# Refining a minibinder against a UfSP-type catalytic domain

The target was a UfSP1/2/DUB catalytic domain-containing protein from Culicomorpha, and the binder was a helical design of 72 residues. All structures and binding outcomes here were computed, not measured.

Target sequence: MSVSKYQLYENIHKHLKPPSDSGVTCLTTENYDYYHYCCDGINDVGFGCGYRTVQSICSMLKKKLNSDKSVPSILDIQKILVRIGDKDERFLNSRSWIGTLEGSYIIDELFNIPCYIIHISHDKKISSKSSDIMKYFKEQGGLIFMGGDSDATAKMITGIHKAQDDKLFLQVVDPHFSQIPKNPQEIVNKGYVKWYAESDDFLENSFYNLCMPKLK

Starting design: SQEEYDKKVKERISAILRHILRAFYEDNDLEKFAEYIEEVIRVANEYATPEIKKEYLKKLKDKVDEYIEYNL

Here is the predicted structure of the unmutated complex.
């Protein structure tokens, strides 16, 4: 069970405005708590971003399903992966990161919610899947676990915006904040919750995987 | 027991399916994909009951269909 040091902020993406005044915006319709580095007293700097992203999504599933299951701690996540045979016992208490496949296993094991994964290969832009991402938000209204290549920058996607000039933006809730925040605006001001521009804010030679829990 | 044996067969097949998913989504390696497909079929044929074989080959089919639908 994860026990946070302070009451985590709910729906922190709602502090953002769309990147442009026109165009199409699709956002999550679910409620979640913002899990981030060190938020429960465990020092996960350098490896924890995948775990924290899974925790934020689990907080949404707990709320949506009225589940009495707790949001798992980092160690609880590791125990589940060992129990189902994905990792061996050396994974317990390690500082090994997890990716979108592991996230999908945790979500399914804890909540019986299947996920599907959209893969964006090294040679494609995120916009090649923009219709699929928009469809997910319109039909499912959920949260996306974004992970990728060896850069290991796991993060949560809460929305997508296509500007009138076809520029694409993803709304990112980034778990790499590592302090006890004073208020939600500090997290936003430091750039951990913001709109990422496709052209500027993603790696050119990386693949990405978008893990999409099927809520409906 | 037969129940304990069947549980171990299911776990082995599930591990191979996770390797197949990793080949799809992380390794982008058709040769490994083919090797794991051959392995899961061999393990299911040799060790699984007819019911386990049907269940898990259907899971494989569903995962392949899902990949095709969303990624091809």
């Amino acid at each position: 069970m994860s026990v946070s040091k302070y009451q985590l902020y709910e729906n922190i993406h709602k502090h953002l405005k769309p990147p442009s005044d026109s165009g199409v915006t699709c956002l999550t319709t679910e409620n979640y708590d913002y899990y981030h580095y060190c938020c429960d007293g465990i020092n996960d700097v350098g490896f924890g971003c995948g775990y924290r992203t899974v925790q934020s999504i689990c907080s949404m599933l707990k709320k949506k399903l009225n589940s009495d299951k707790s949001v798992p701690s980092i160690l609880d996540i590791q125990k589940i992966l060992v129990r189902i045979g994905d990792k061996d016992e050396r994974f317990l208490n390690s500082r090994s990161w997890i990716g979108t496949l592991e996230g999908s296993y945790i979500i399914d094991e804890l909540f019986n919610i299947p996920c599907y994964i959209i893969h964006i290969s090294h040679d494609k832009k995120i916009s090649s899947k923009s219709s699929d991402i928009m469809k997910y938000f319109k039909e499912q209204g959920g949260l996306i676990f974004m992970g990728g290549d060896s850069d290991a920058t796991a993060k949560m996607i809460t929305g997508i915006h296509k500007a009138q000039d076809d520029k694409l933006f993803l709304q990112v809730v980034d778990p790499h904040f590592s302090q006890i925040p004073k208020n939600p605006q500090e997290i936003v001001n430091k750039g951990y919750v913001k709109w990422y521009a496709e052209s500027d804010d993603f790696l050119e030679n990386s693949f990405y995987n978008l893990c999409m829990p099927k809520l409906k | 027991s037969q129940e304990e044996y069947d549980k171990k067969v299911k776990e082995r097949i599930s591990a191979i399916l996770r390797h197949i998913l990793r080949a799809f989504y992380e390794d982008n390696d058709l040769e490994k994909f083919a090797e794991y497909i051959e392995e899961v079929i061999r393990v299911a044929n040799e060790y699984a009951t007819p019911e386990i074989k049907k269940e898990y080959l259907k899971k494989l089919k569903d995962k392949v269909d899902e990949y095709i639908e969303y990624n091809l």

The binder rested on the target through its first and third helices. On helix 1, Arg18 hydrogen-bonded to the backbone of target Ile84, Arg22 formed salt bridges with target Asp86 and Glu102, and Glu26 touched target Leu101. Binder Tyr25 lay against a target strand at Ile117 and His119. Helix 3 met the same strand through Glu66, Tyr70 and Asn71. This design served as the first lead.

## Round 1: R18P and Y70L

Together, R18P and Y70L were predicted to impair binding severely. Binder Arg18 had rested on target Asp86 and Tyr105, and binder Tyr70 on target Tyr116 and Ile118, but the variant could not be placed reliably. Proline lacks the backbone NH that a helix needs and may have distorted helix 1, although neither change was tested alone.

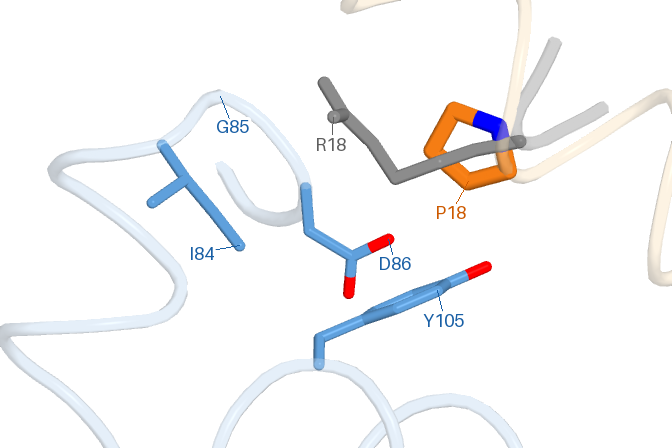
R18P near target Ile84, Gly85, Asp86 and Tyr105, with the variant overlaid on the earlier pose (old side chain gray, new orange, target residues blue). Here and below, any dashes link polar atoms that lie close in one sampled model; only those that persist from model to model count as bonds in the text.

## Round 2: Y25F

Predicted affinity decreased with Y25F. On helix 1, Tyr25 had leaned on target Ile117 and His119 and hydrogen-bonded to the Ile117 backbone. Phenylalanine retained the ring yet left the pose uncertain, suggesting that the hydroxyl helped seat this design.

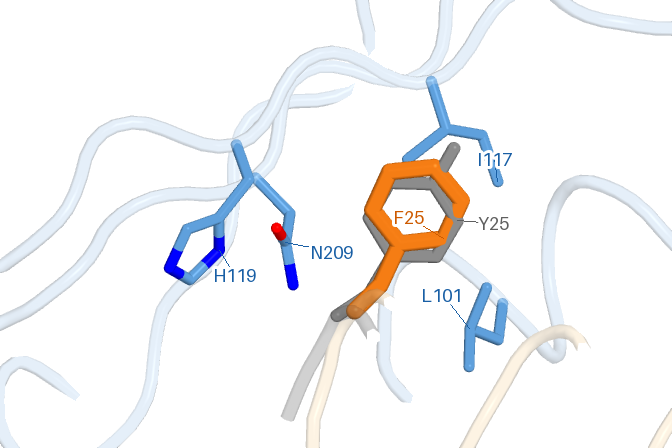
Y25F beside target Leu101, Ile117, His119 and Asn209.

## Round 3: E66D

E66D came out far ahead in the prediction and became the current lead. Like glutamate, the shorter aspartate on helix 3 touched target Tyr116 and paired with target Lys214. Elsewhere, binder Leu21 gained contact with target Leu101, and binder Asn71 stopped packing against target His119. These small shifts did not explain so large a gain.

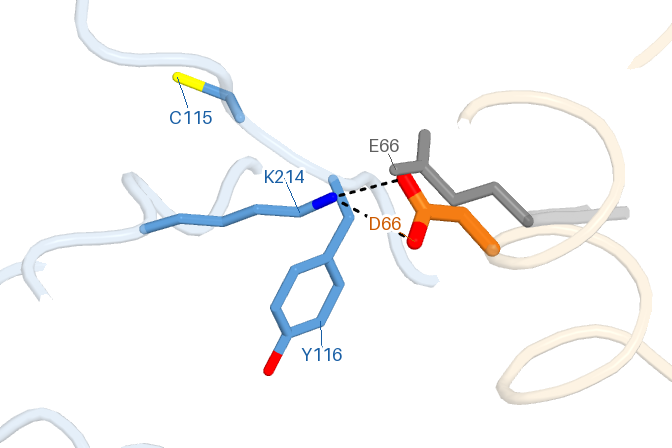
E66D beside target Cys115, Tyr116 and Lys214.

## Round 4: R22Y

With R22Y, predicted affinity decreased sharply. Binder Arg22 had bridged the target's Asp86 and Glu102, whereas the tyrosine variant found no dependable pose. A neutral ring cannot form those salt bridges, which probably anchored helix 1.

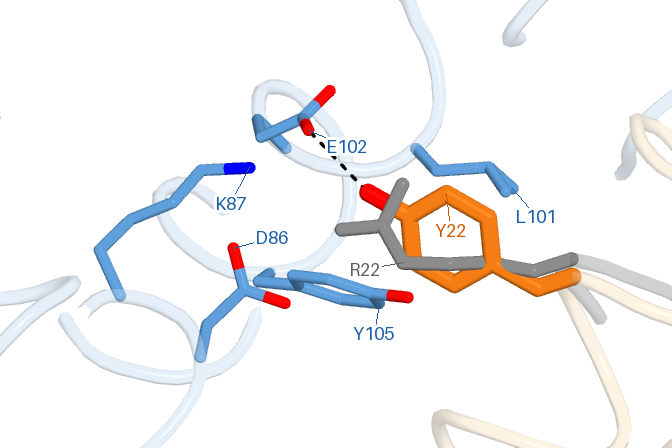
R22Y among target Asp86, Lys87, Leu101, Glu102 and Tyr105.

## Round 5: L21V

L21V came out behind the current lead in the prediction. Both side chains reached target Leu101 from helix 1, so the contacts offered no clear cause. Valine is shorter and less suited to helices, and either property may have mattered.

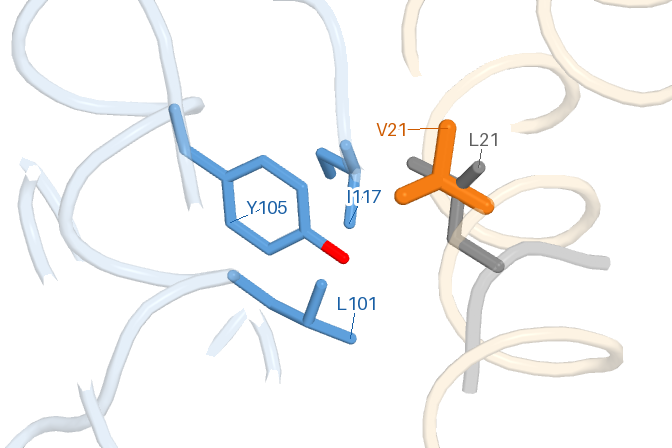
L21V near target Leu101, Tyr105 and Ile117.

## Round 6: N28L and Y70L

Pairing N28L with Y70L left predicted affinity about the same, and the pair was not kept. In a binder loop, Leu28 reached target His119, where asparagine had lacked a steady partner. Binder Leu70 preserved tyrosine's contacts with target Tyr116, Ile118 and Asp132, so the ring appeared dispensable. Losses elsewhere, including binder Tyr25's hydrogen bond to target Ile117, may have offset the new packing.

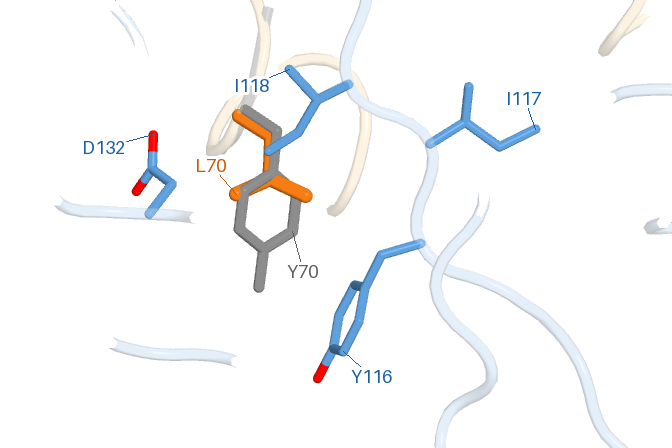
Y70L beside target Tyr116, Ile117, Ile118 and Asp132.

## Round 7: Y25S and D66L

The variant carrying Y25S and D66L fell far behind in the prediction. No reliable pose emerged. Serine removed the ring that had covered target Ile117 and His119, while leucine removed the charge facing target Lys214. Either loss could have been responsible.

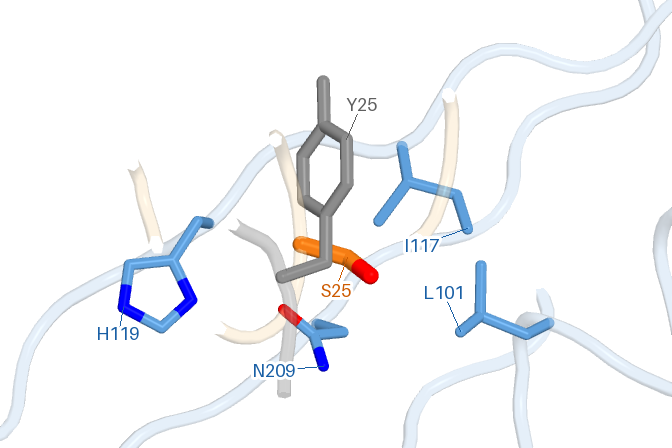
Y25S near target Leu101, Ile117, His119 and Asn209.

## Round 8: L21V and E26R

L21V with E26R was predicted to impair binding greatly. Binder Val21 only grazed target Leu101 and Ile117. Binder Arg26 replaced a like-charge encounter with target Glu102 by a salt bridge, but it sat near the positive target Lys87, and binder Arg22 lost its own bridge to Glu102. The two arginines may have competed for one acid, adding to the cost of valine.

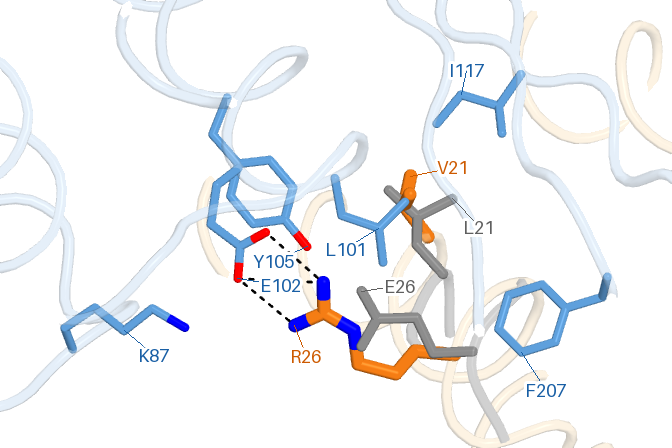
E26R and L21V with target Lys87, Leu101, Glu102, Tyr105, Ile117 and Phe207.

## Round 9: Y25Q and E26N

A large decrease in predicted affinity followed Y25Q and E26N. Asparagine removed a negative charge near target Glu102, but glutamine offered no aromatic face to target Ile117 and His119, and the binder's placement became uncertain. Losing Tyr25 was a plausible cause, though the pair did not isolate it.

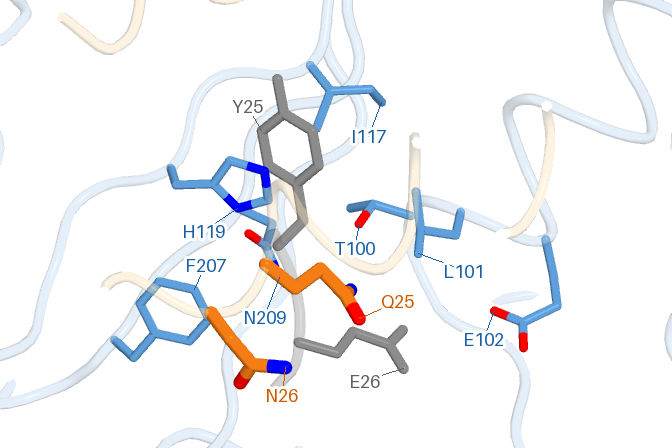
Y25Q and E26N near target Leu101, Glu102, Ile117 and His119.

## Round 10: E26Y and E69W

The prediction put E26Y with E69W behind the current lead. Binder Tyr26 gained hydrogen bonds to target Glu102 and the backbone of target Thr100 and Leu101. On helix 3, Glu69 had brushed target Lys135, while tryptophan found no lasting partner. The richer contacts at position 26 left the decline unexplained.

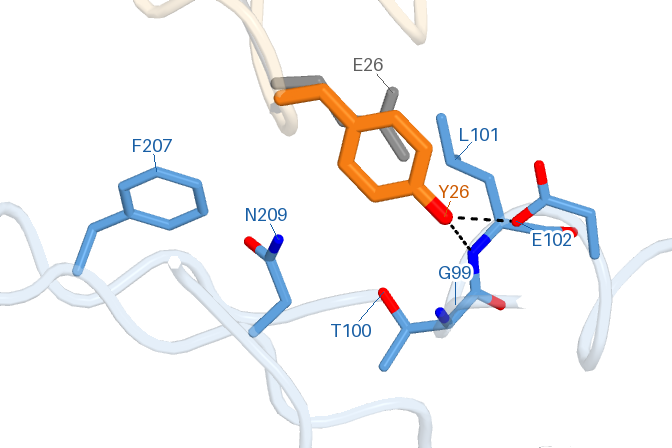
E26Y beside target Gly99, Thr100, Leu101 and Glu102.

## Round 11: N28L and F33A

Together, N28L and F33A were predicted to improve binding, and both joined Asp66 in the current lead. Binder Leu28 settled against target His119 and Phe207, rings that suit a nonpolar neighbor, although binder Tyr25 again lost its hydrogen bond to target Ile117. Position 33, on helix 2, had no steady target contact before or after. The loop's new packing may have helped, but an indirect effect of alanine was also possible.

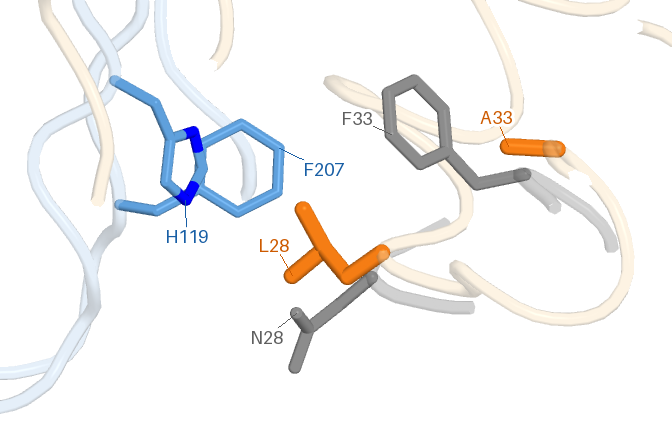
N28L and F33A with target His119 and Phe207.

## Round 12: I16L

I16L came out about level in the prediction and was not carried forward. Neither side chain engaged the target steadily from this helix 1 position, consistent with a mild swap outside the interface.

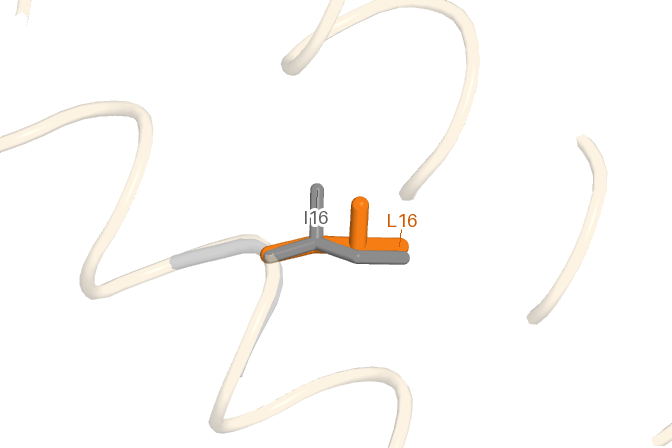
I16L, with no target residue near enough to show.

## Round 13: D66W and Y70L

Predicted affinity increased with D66W and Y70L, making this variant the current lead. Binder Trp66 gave up the salt bridge but spread across target Pro114, Cys115, Tyr116 and Lys214. Binder Leu70 again kept tyrosine's contacts. The broad indole ring plausibly repaid the lost charge, though the gain belonged to the pair.

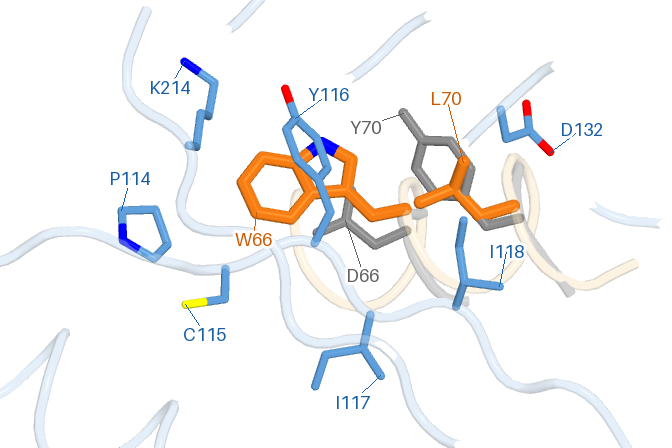
D66W and Y70L along target Pro114 to Ile118, with Asp132 and Lys214.

## Round 14: W66T

W66T was predicted to impair binding substantially. Binder Thr66 still touched target Tyr116 and hydrogen-bonded to target Lys214, but no longer covered target Pro114 and Cys115. This single change supported the idea that tryptophan's broad packing mattered.

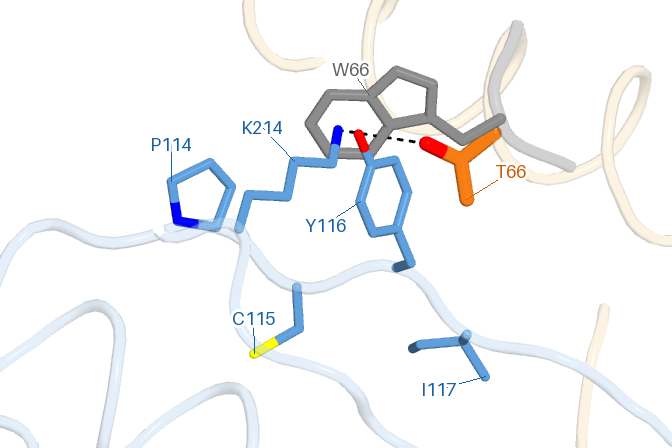
W66T beside target Pro114, Cys115, Tyr116, Ile117 and Lys214.

## Round 15: R18I

R18I came out behind in the prediction. Binder Ile18 stayed against target Ile84 and Tyr105, but its hydrocarbon side chain could not donate arginine's hydrogen bond to the Ile84 backbone. That missing bond probably contributed.

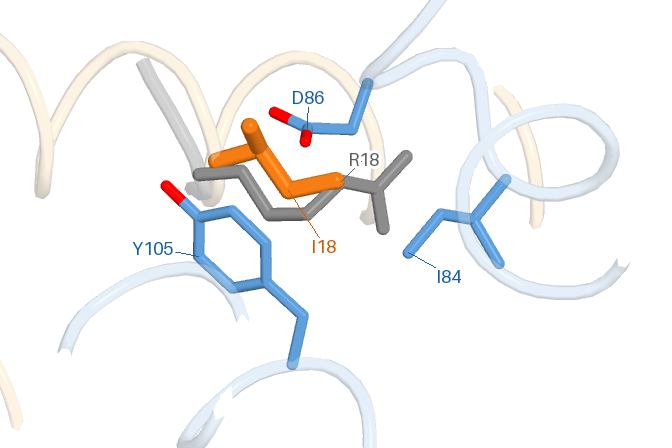
R18I near target Ile84, Asp86 and Tyr105.

## Round 16: R18M and Y25L

Combining R18M and Y25L decreased predicted affinity steeply. The variant had no trustworthy pose. Methionine lacked arginine's donor for the target Ile84 backbone, and leucine lacked the flat ring that had met target Leu101, Ile117 and His119. Nonpolar bulk at both sites was apparently insufficient.

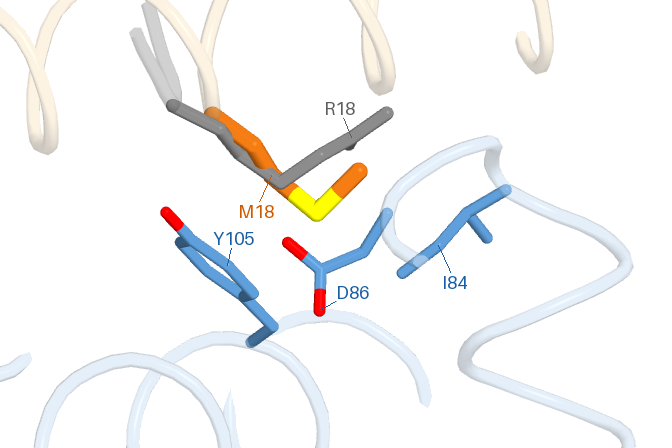
R18M near target Ile84, Asp86 and Tyr105.

## Round 17: N71L

In the prediction, N71L landed far behind the current lead. Binder Asn71 had hydrogen-bonded to the backbone of target Ile117 and His119, whereas leucine held no steady contact. Binder Trp66 also left target Pro114, Cys115 and Lys214, suggesting that the amide had kept helix 3 aligned with the strand.

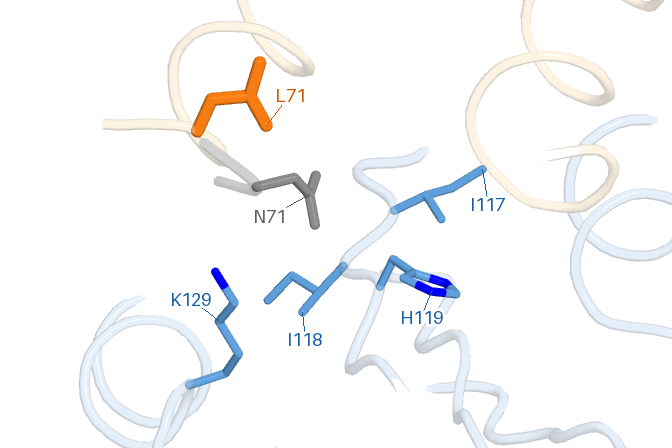
N71L with target Ile117, Ile118, His119 and Lys129.

## Round 18: N71M

N71M was predicted to impair binding severely. Methionine, though more flexible than leucine, also lost hold of the strand. Binder Trp66 shed the same contacts while meeting target Met212 and the Ile117 backbone. Both results pointed to a need for hydrogen bonding at position 71.

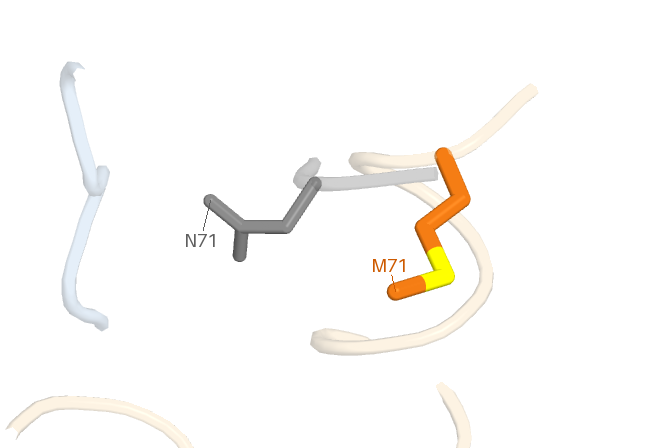
N71M, with the old binder overlaid on the new pose and no target residue near enough to show.

## The resulting design

The best design came from round 13 and carried N28L, F33A, E66W and Y70L relative to the start. It came out far ahead of the starting design in the prediction, with a confidently modelled interface.

Final design: SQEEYDKKVKERISAILRHILRAFYEDLDLEKAAEYIEEVIRVANEYATPEIKKEYLKKLKDKVDWYIELNL

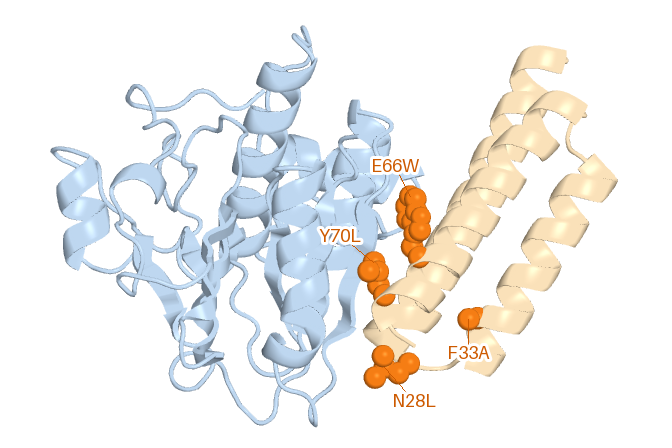
The final complex, with the target pale blue, the binder pale orange and side chains that differ from the start as orange spheres.

## What this target wants from a binder

The predictions favored precise polar anchors surrounded by broad packing. The binder's anchors were Arg18 at the target Ile84 backbone, Arg22 between target Asp86 and Glu102, and Asn71 at the backbone of target Ile117 and His119.

For packing, they favored binder Tyr25 against the target strand, leucine over valine at 21, and tryptophan at 66 across target Pro114 to Tyr116 and Lys214. Between the acids at 66, aspartate fared much better than glutamate. Leucine sufficed at 70, and binder Leu28, beside target His119, was favored in combination with Ala33.

The predictions argued against stripping the anchors of their charge or hydrogen bonds, replacing Tyr25 or shrinking Trp66 to threonine, and probably against proline in helix 1. Extra contacts alone were a poor guide, since both paired changes that added polar bonds at binder position 26 lowered predicted affinity.